Student: The target is bacterial tRNA (guanine-N(1)-)-methyltransferase: MLMKPEPIFAAIEALQTPGCTRIYMCPDGEKFSPKIASELSHAGHLIILSGHYEGIDQRVRDCLIDREISIGDYVLTNGTLPAAVIADAIARYVKGVLGEENSLTFDSFNGNLLAFPQYTRPAEFRGMKVPEVLLNGNHAEIECWRRQCQIEKTQARRQDIFKTKE

The starting minibinder is: GKKLRIFLLELRQAEDPYDEENPSSVRLRIYDEDGNLLSDNLKIVDPKDKDPKAFERKLQYILNIIRKDIEKYPDDPYIPIIPASSN

The predicted pose of the binder on its target:
Amino acid sequence: MLMKPEPIFAAIEALQTPGCTRIYMCPDGEKFSPKIASELSHAGHLIILSGHYEGIDQRVRDCLIDREISIGDYVLTNGTLPAAVIADAIARYVKGVLGEENSLTFDSFNGNLLAFPQYTRPAEFRGMKVPEVLLNGNHAEIECWRRQCQIEKTQARRQDIFKTKE
Amino acid sequence: GKKLRIFLLELRQAEDPYDEENPSSVRLRIYDEDGNLLSDNLKIVDPKDKDPKAFERKLQYILNIIRKDIEKYPDDPYIPIIPASSN
């Protein structure tokens, strides 16, 4: 069942400011990503529209919405969860949450790569050992090893994100 | 039957984090399908709060309201969430 356009226009037009970004959460929107989260974190005013039921009049989408965003192609029990997901992810990039401005360029866009493996104590658990390179304190070797792990993991699991790096 | 709800989640980020006149804020408004305002929750980030997690704490407060709204309607058996996008 589609939501009528008049209530949505009235609500958003009462809130919007010059330069705000109006977002509709829907399954056919752009796929949410760390890149999109970082871009949206620079907007001074975000308005994120979602509902428990799906579909709004197309004229809202055509005329009032600036970006449509999907968190994936799956069924959820509540239509508000996508909005909460992207808000939480965007907040990680808000100035001050991530520390300093320079870290924004390294944190979110430094990798079209999956995370490197991480370990805690103990150095051996159930016969499984922490890689020796992580135990010898050579930071240059550790960084090189981590980078290589990221490349291999990304090639094996998510080759699609590899091409946006280059 | 059951009434559908529209959620508008606003994130406002002050250009100057110390601006006392236009501080950062997080706001959640919930409307029914006819456009009547059901609730309005605003959390303002205190510009004098030096904690780098101040914005995140206000956001978490607001996100918790969404969680409580979901719990309020536990018998709503199958709220359609994402229609199949397709032709």

Tutor: All structures and outcomes here are computed, so each change in binding reflects how a prediction model rates the interface, not a measurement.

Student: What does I6F, in the binder's first strand, do?

Tutor: It ranks better and becomes the baseline. I6 rests only against target M3, while F6 also reaches P7, I8, A11 and L49. The larger ring probably fills this hydrophobic patch more completely.

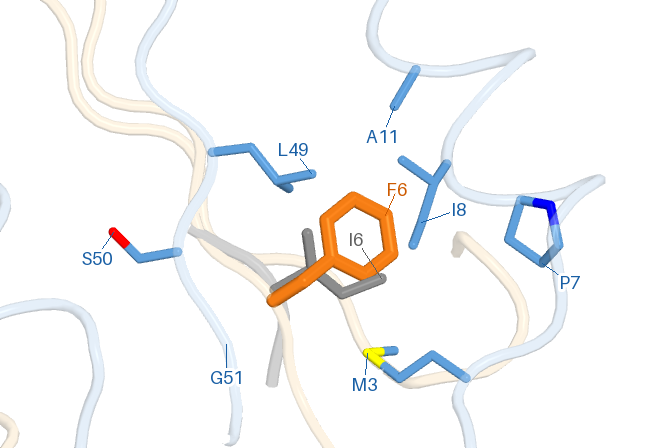
I6F beside target M3, P7, I8, A11 and L49, with the old side chain gray, the new one orange and target residues blue. In every panel, a dashed line is a polar contact in that particular model; only those that persist from model to model count as bonds in the text.

Student: How about L8D in that strand, with Q13S in the loop after it?

Tutor: The model finds binding far less likely. Binder D8 leaves leucine's nonpolar neighbors, target A11, I12 and L49, for L15 and H45. Binder S13 reaches target K95 but loses glutamine's hydrogen bonds to S41, A43 and G44. The pose shifts, and either edit could be responsible.

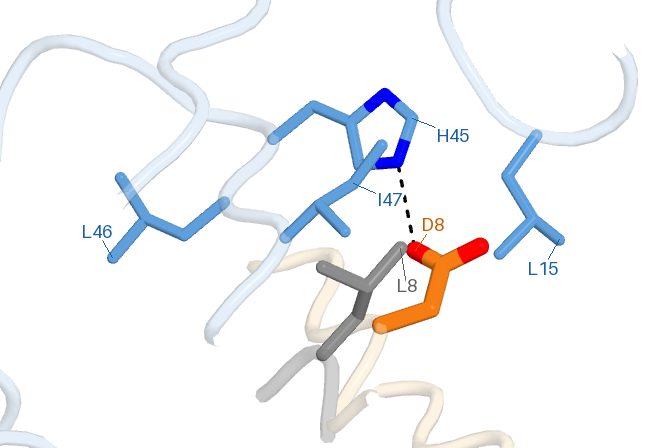
L8D near target L15 and H45, with the old binder overlaid on the new pose.

Student: And Y61K in the helix, with Y78F in a loop?

Tutor: The pair ranks better, and both join the baseline. Position 61 has no lasting target contact either way, while the ring at 78 goes from brushing target H52 and T77 to brushing H52 and Y53. These faint contacts don't explain the gain.

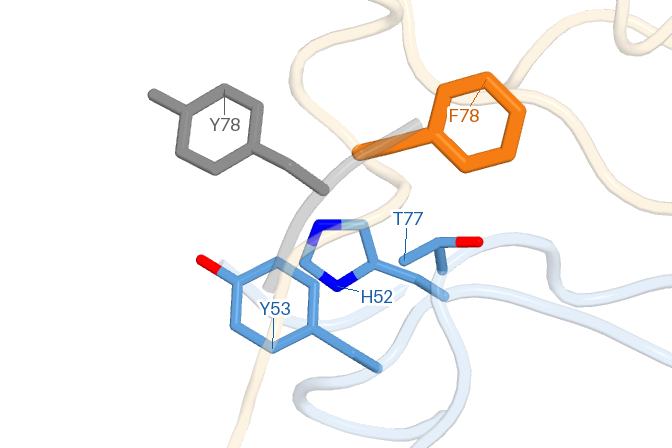
Y78F beside target H52, Y53 and T77.

Student: What about R27L in the second strand and I70H in the helix?

Tutor: That ranks far worse. Binder R27 only grazes target L15, and I70 lies against N78 and L81, but neither replacement keeps a steady contact. The pose moves, and binder L11 and L59 lose target A87. Polar histidine may suit the helix face poorly, though its effect isn't isolated.

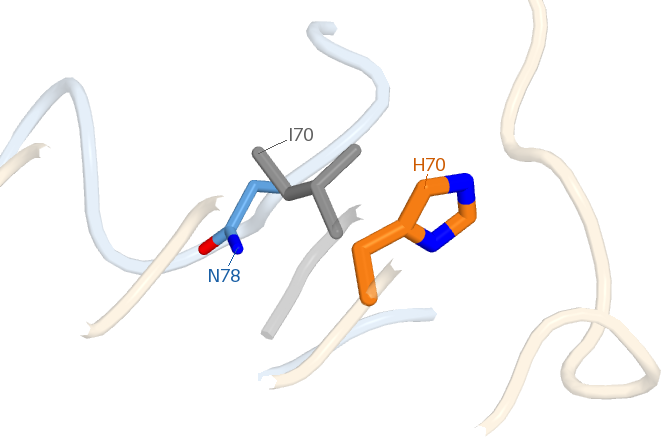
I70H near target N78, with the old binder overlaid on the new pose.

Student: Suppose the strands get L11A and R29H?

Tutor: Binding becomes far less likely, by the model, and the pose shifts. Binder position 29 still touches target L15. Position 11 keeps its backbone hydrogen bond to target L46 but stops packing against L46 and A87, which suggests alanine is too short there.

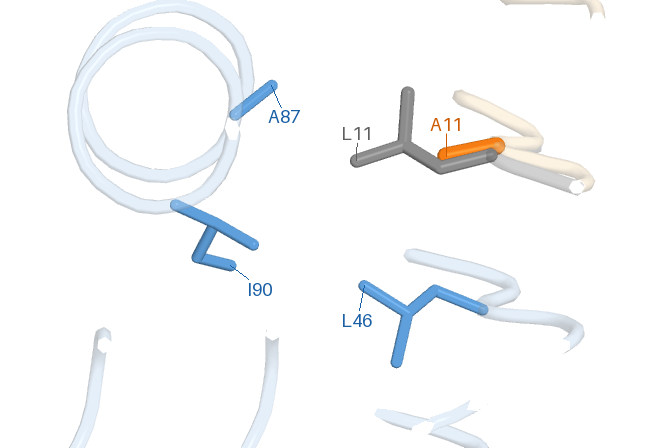
L11A with target L46, A87 and I90.

Student: What follows from R5Y and E10P in the first strand, G35Y in a loop and L59M in the helix?

Tutor: The variant ranks far worse, with no reliable placement on the target. In the baseline, binder R5 and G35 make only glancing contacts, L59 meets target A87, and E10 touches L15 and hydrogen-bonds to H45. Proline lacks a backbone NH and could distort the strand, but any of the edits may contribute.

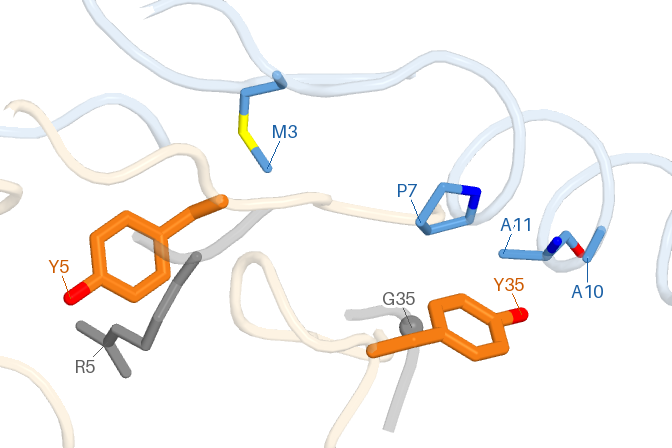
R5Y and G35Y near target M3, P7 and A11, with the variant overlaid on the earlier pose.

Student: And I66T alone, in the helix?

Tutor: The ranking is essentially unchanged, so the baseline stays. The smaller, polar threonine loses target T80, and binder I70 loses N78 and L81. These contacts appear dispensable, which also weakens them as an explanation for the drop with R27L and I70H.

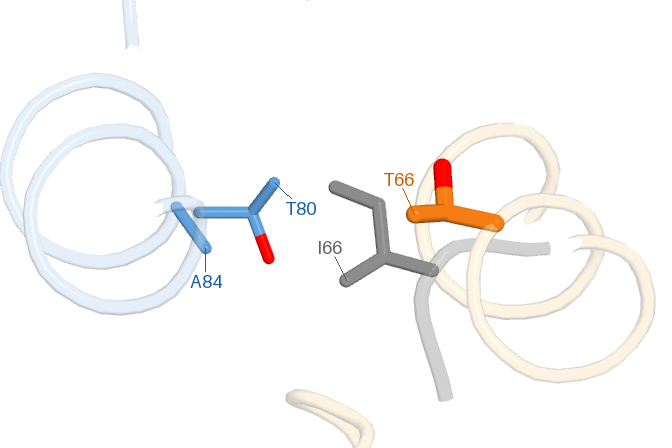
I66T near target T80 and A84.

Student: How does F7M fare, in the first strand?

Tutor: It ranks about level and isn't kept. Like phenylalanine, methionine packs against target S50 and T80 and keeps the backbone hydrogen bond to S50. An aromatic ring seems unnecessary here.

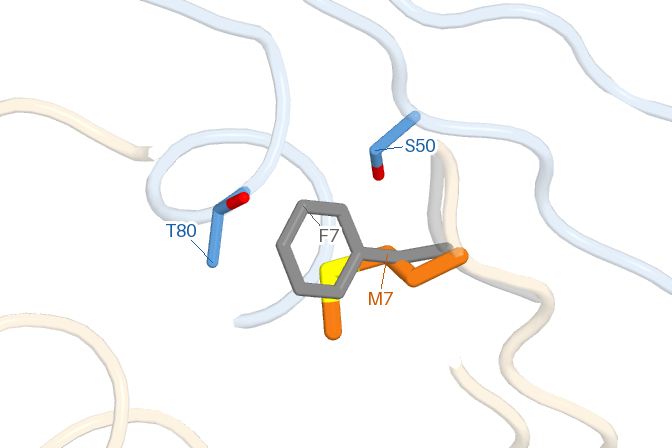
F7M beside target S50 and T80.

Student: What of F6R in the strand, I66Y in the helix, and P83M and A84R in the tail?

Tutor: By the model, this is far less likely to bind, and its pose is uncertain. Binder P83 and A84 have no steady contacts to lose, and I66 touches target T80. Putting a charge into the hydrophobic patch around binder F6 is a plausible cause, though not an isolated one.

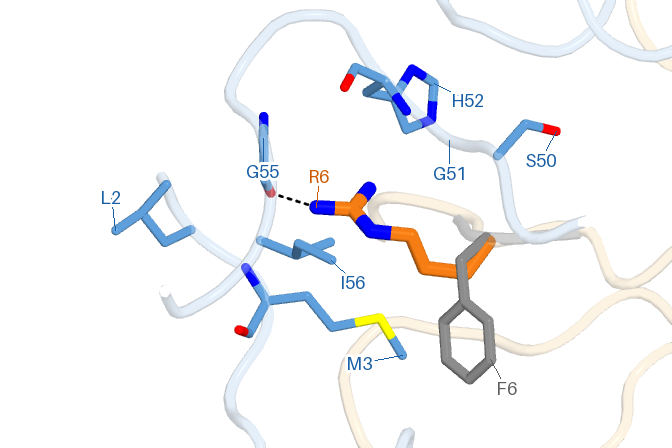
F6R with target L2, M3, S50, G51 and H52.

Student: And E10K with Y31Q, one in each strand?

Tutor: They rank far worse. Binder K10 still touches target H45 but loses glutamate's hydrogen bond to it and the contact with L15. Binder Q31 meets target L15 where tyrosine covers A11. The pose shifts, and binder F6 loses target M3, P7 and I8. Either the charge reversal or the missing ring might unsettle it.

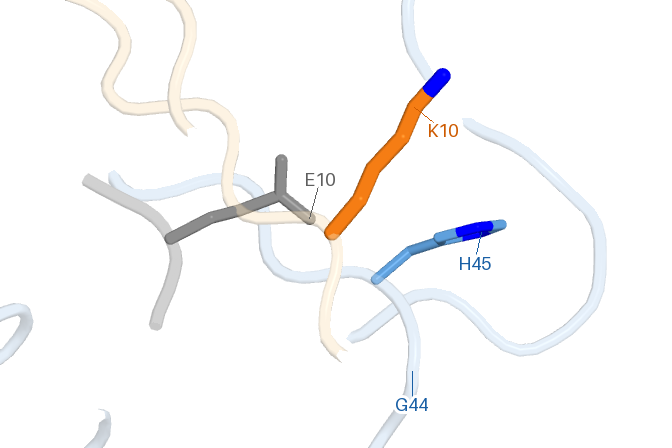
E10K near target G44 and H45, with the old binder overlaid on the new pose.

Student: What about F55V in the helix, with D34S, P77S and P83A in loops?

Tutor: This ranks worse. The loop positions make faint contacts at most, before and after. Binder V55 keeps target A91 but loses V94, perhaps for lack of reach. Binder L11 also loses target A87, and Q60 its hydrogen bond to target D88. No single edit can be blamed.

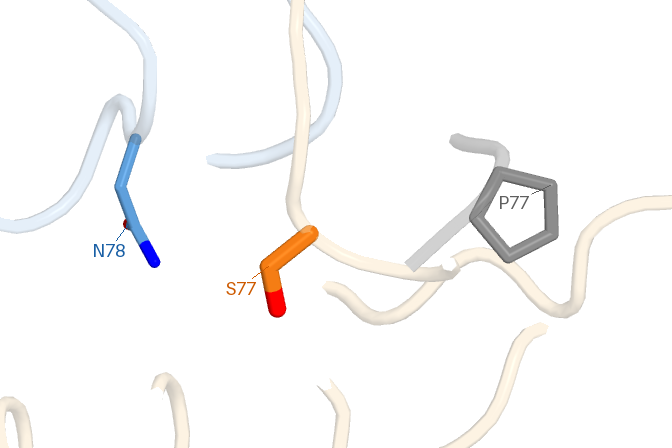
P77S near target N78, with the old binder overlaid on the new pose.

Student: And L9R with L11R, in the first strand?

Tutor: Predicted binding is far less likely, and the model settles on no convincing pose. The leucines pair through their backbones with target I48 and L46, and pack against A83, L46 and A87. Long, charged arginines probably fit that nonpolar surface badly.

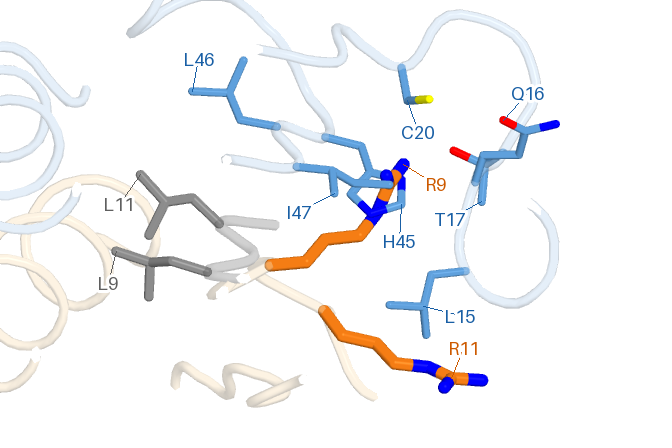
L9R and L11R near target L15, H45, L46 and I47, with the variant overlaid on the earlier pose.

Student: What does L4M do, in the loop before that strand?

Tutor: It ranks much the same, so leucine stays. Methionine keeps target M3 and H52 and adds M1, but the extra contact brings no clear benefit.

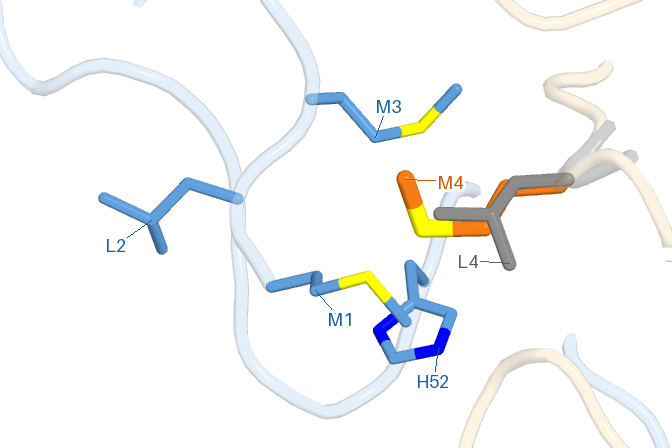
L4M beside target M1, M3 and H52.

Student: And F6Y, back in the strand?

Tutor: The model rates it less likely to bind. Tyrosine keeps target M3, I8 and L49 and hydrogen-bonds to the backbone of P7, but no longer packs against P7 or A11. The hydroxyl's new bond apparently doesn't repay the lost nonpolar fit.

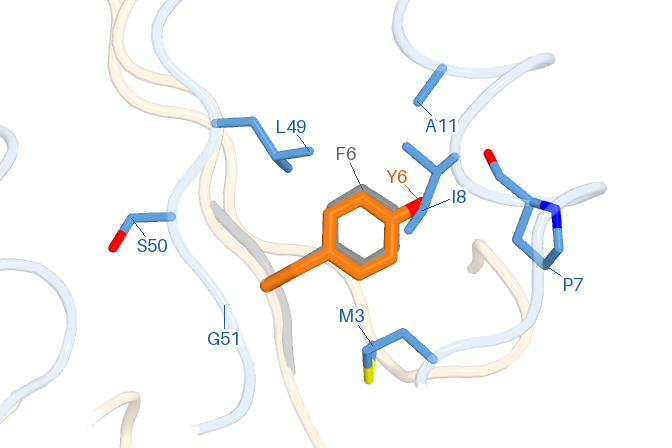
F6Y among target M3, P7, I8, A11 and L49.

Student: How about R5M in the strand, D34E and P52G in loops, and E56R in the helix?

Tutor: Together they rank better and form the new baseline. Binder R5 only skims target H52 at this stage, whereas M5 packs against it and makes a backbone hydrogen bond. Binder E34 still grazes target P7, G52 stays marginal near target V97, and R56 loses glutamate's faint contacts. Firmer strand pairing may explain the gain, but R5M isn't tested alone.

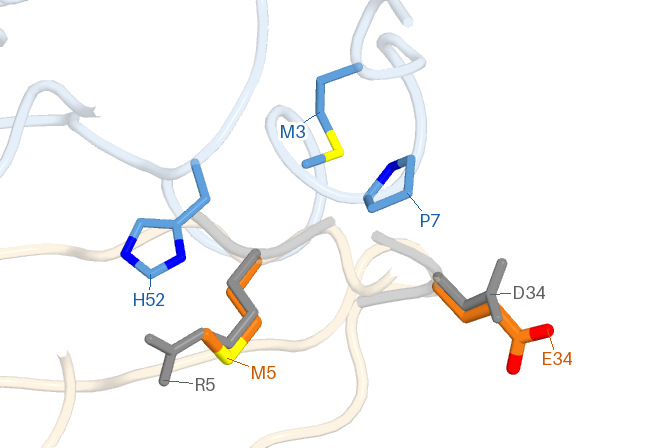
R5M and D34E with target M3, P7 and H52.

Student: What about F6M and L8E in the strand, with E34Y and F78W in loops?

Tutor: That ranks far worse. Binder M6 loses target M3, P7 and I8, while E8 leaves the nonpolar patch for target H45, as D8 does. Binder Y34 and W78 hold no steady contact, although F78 now packs against target H52, Y53 and T77 in the baseline. Binder F7 pairs with target I48 instead of S50, so the strand seems to slip out of register, perhaps to keep the acid unburied.

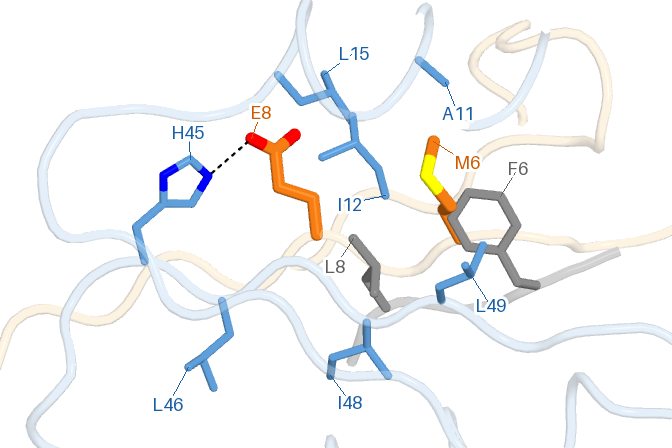
F6M and L8E near target A11, L15, H45 and L49, with the old binder overlaid on the new pose.

Student: And L4M in the loop, with R29K in the second strand?

Tutor: The ranking holds about steady, and neither edit is kept. Binder M4 adds target L2 and Y53 to M1 and M3, while K29 touches target L15 as arginine does. Both conservative swaps seem tolerated.

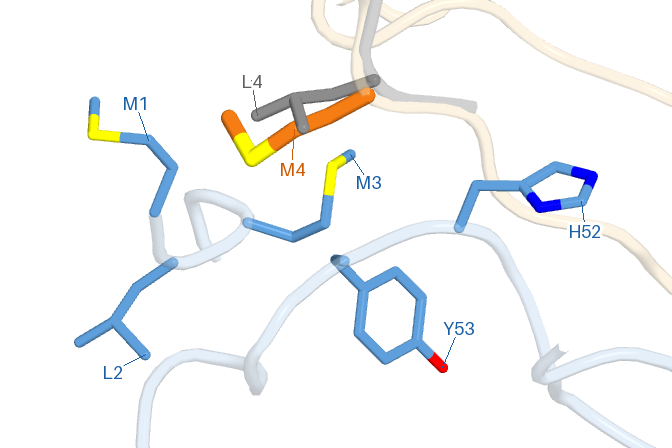
L4M beside target M1, L2, M3 and Y53.

Student: Which design is best overall?

Tutor: The one carrying R5M, I6F, D34E, P52G, E56R, Y61K and Y78F. It ranks far better than the start, and its predicted interface is confident.

Its sequence is: GKKLMFFLLELRQAEDPYDEENPSSVRLRIYDEEGNLLSDNLKIVDPKDKDGKAFRRKLQKILNIIRKDIEKYPDDPFIPIIPASSN

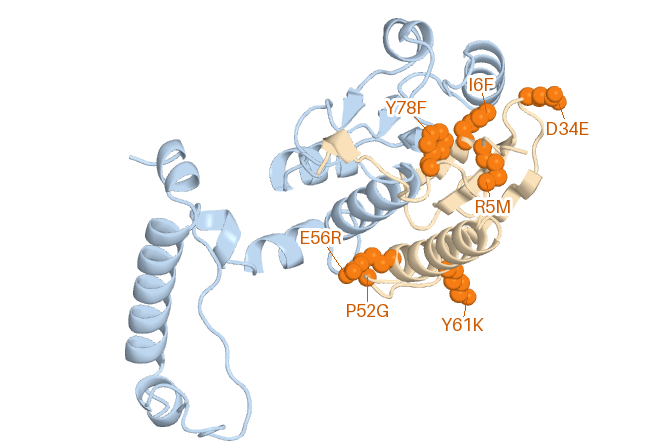
The final complex, with the target pale blue, the binder pale orange and side chains that differ from the start as orange spheres.

Student: So what does this target want from a binder?

Tutor: The predictions favor a strand whose backbone pairs with target H52, S50, I48 and L46 through binder positions 5, 7, 9 and 11. Its side chains should be mostly hydrophobic. Phenylalanine at 6, against target M3, P7, I8, A11 and L49, has the clearest support, beating isoleucine and tyrosine. The best design also has leucines at 8, 9 and 11 and methionine at 5, while 7 accepts phenylalanine or methionine.

Binder E10 and Q13 supply hydrogen bonds to target H45 and the backbone just before it. On the binder's helix, F55, L59 and L63 cover target V94, A91, A87 and A84, and Q60 bonds to target D88. Positions 4 and 66 tolerate the swaps tried alone.

The predictions disfavor charges at binder positions 6, 8, 9 and 11, smaller side chains at 11 and 55, and proline or lysine at 10, though all these warnings come from combined edits.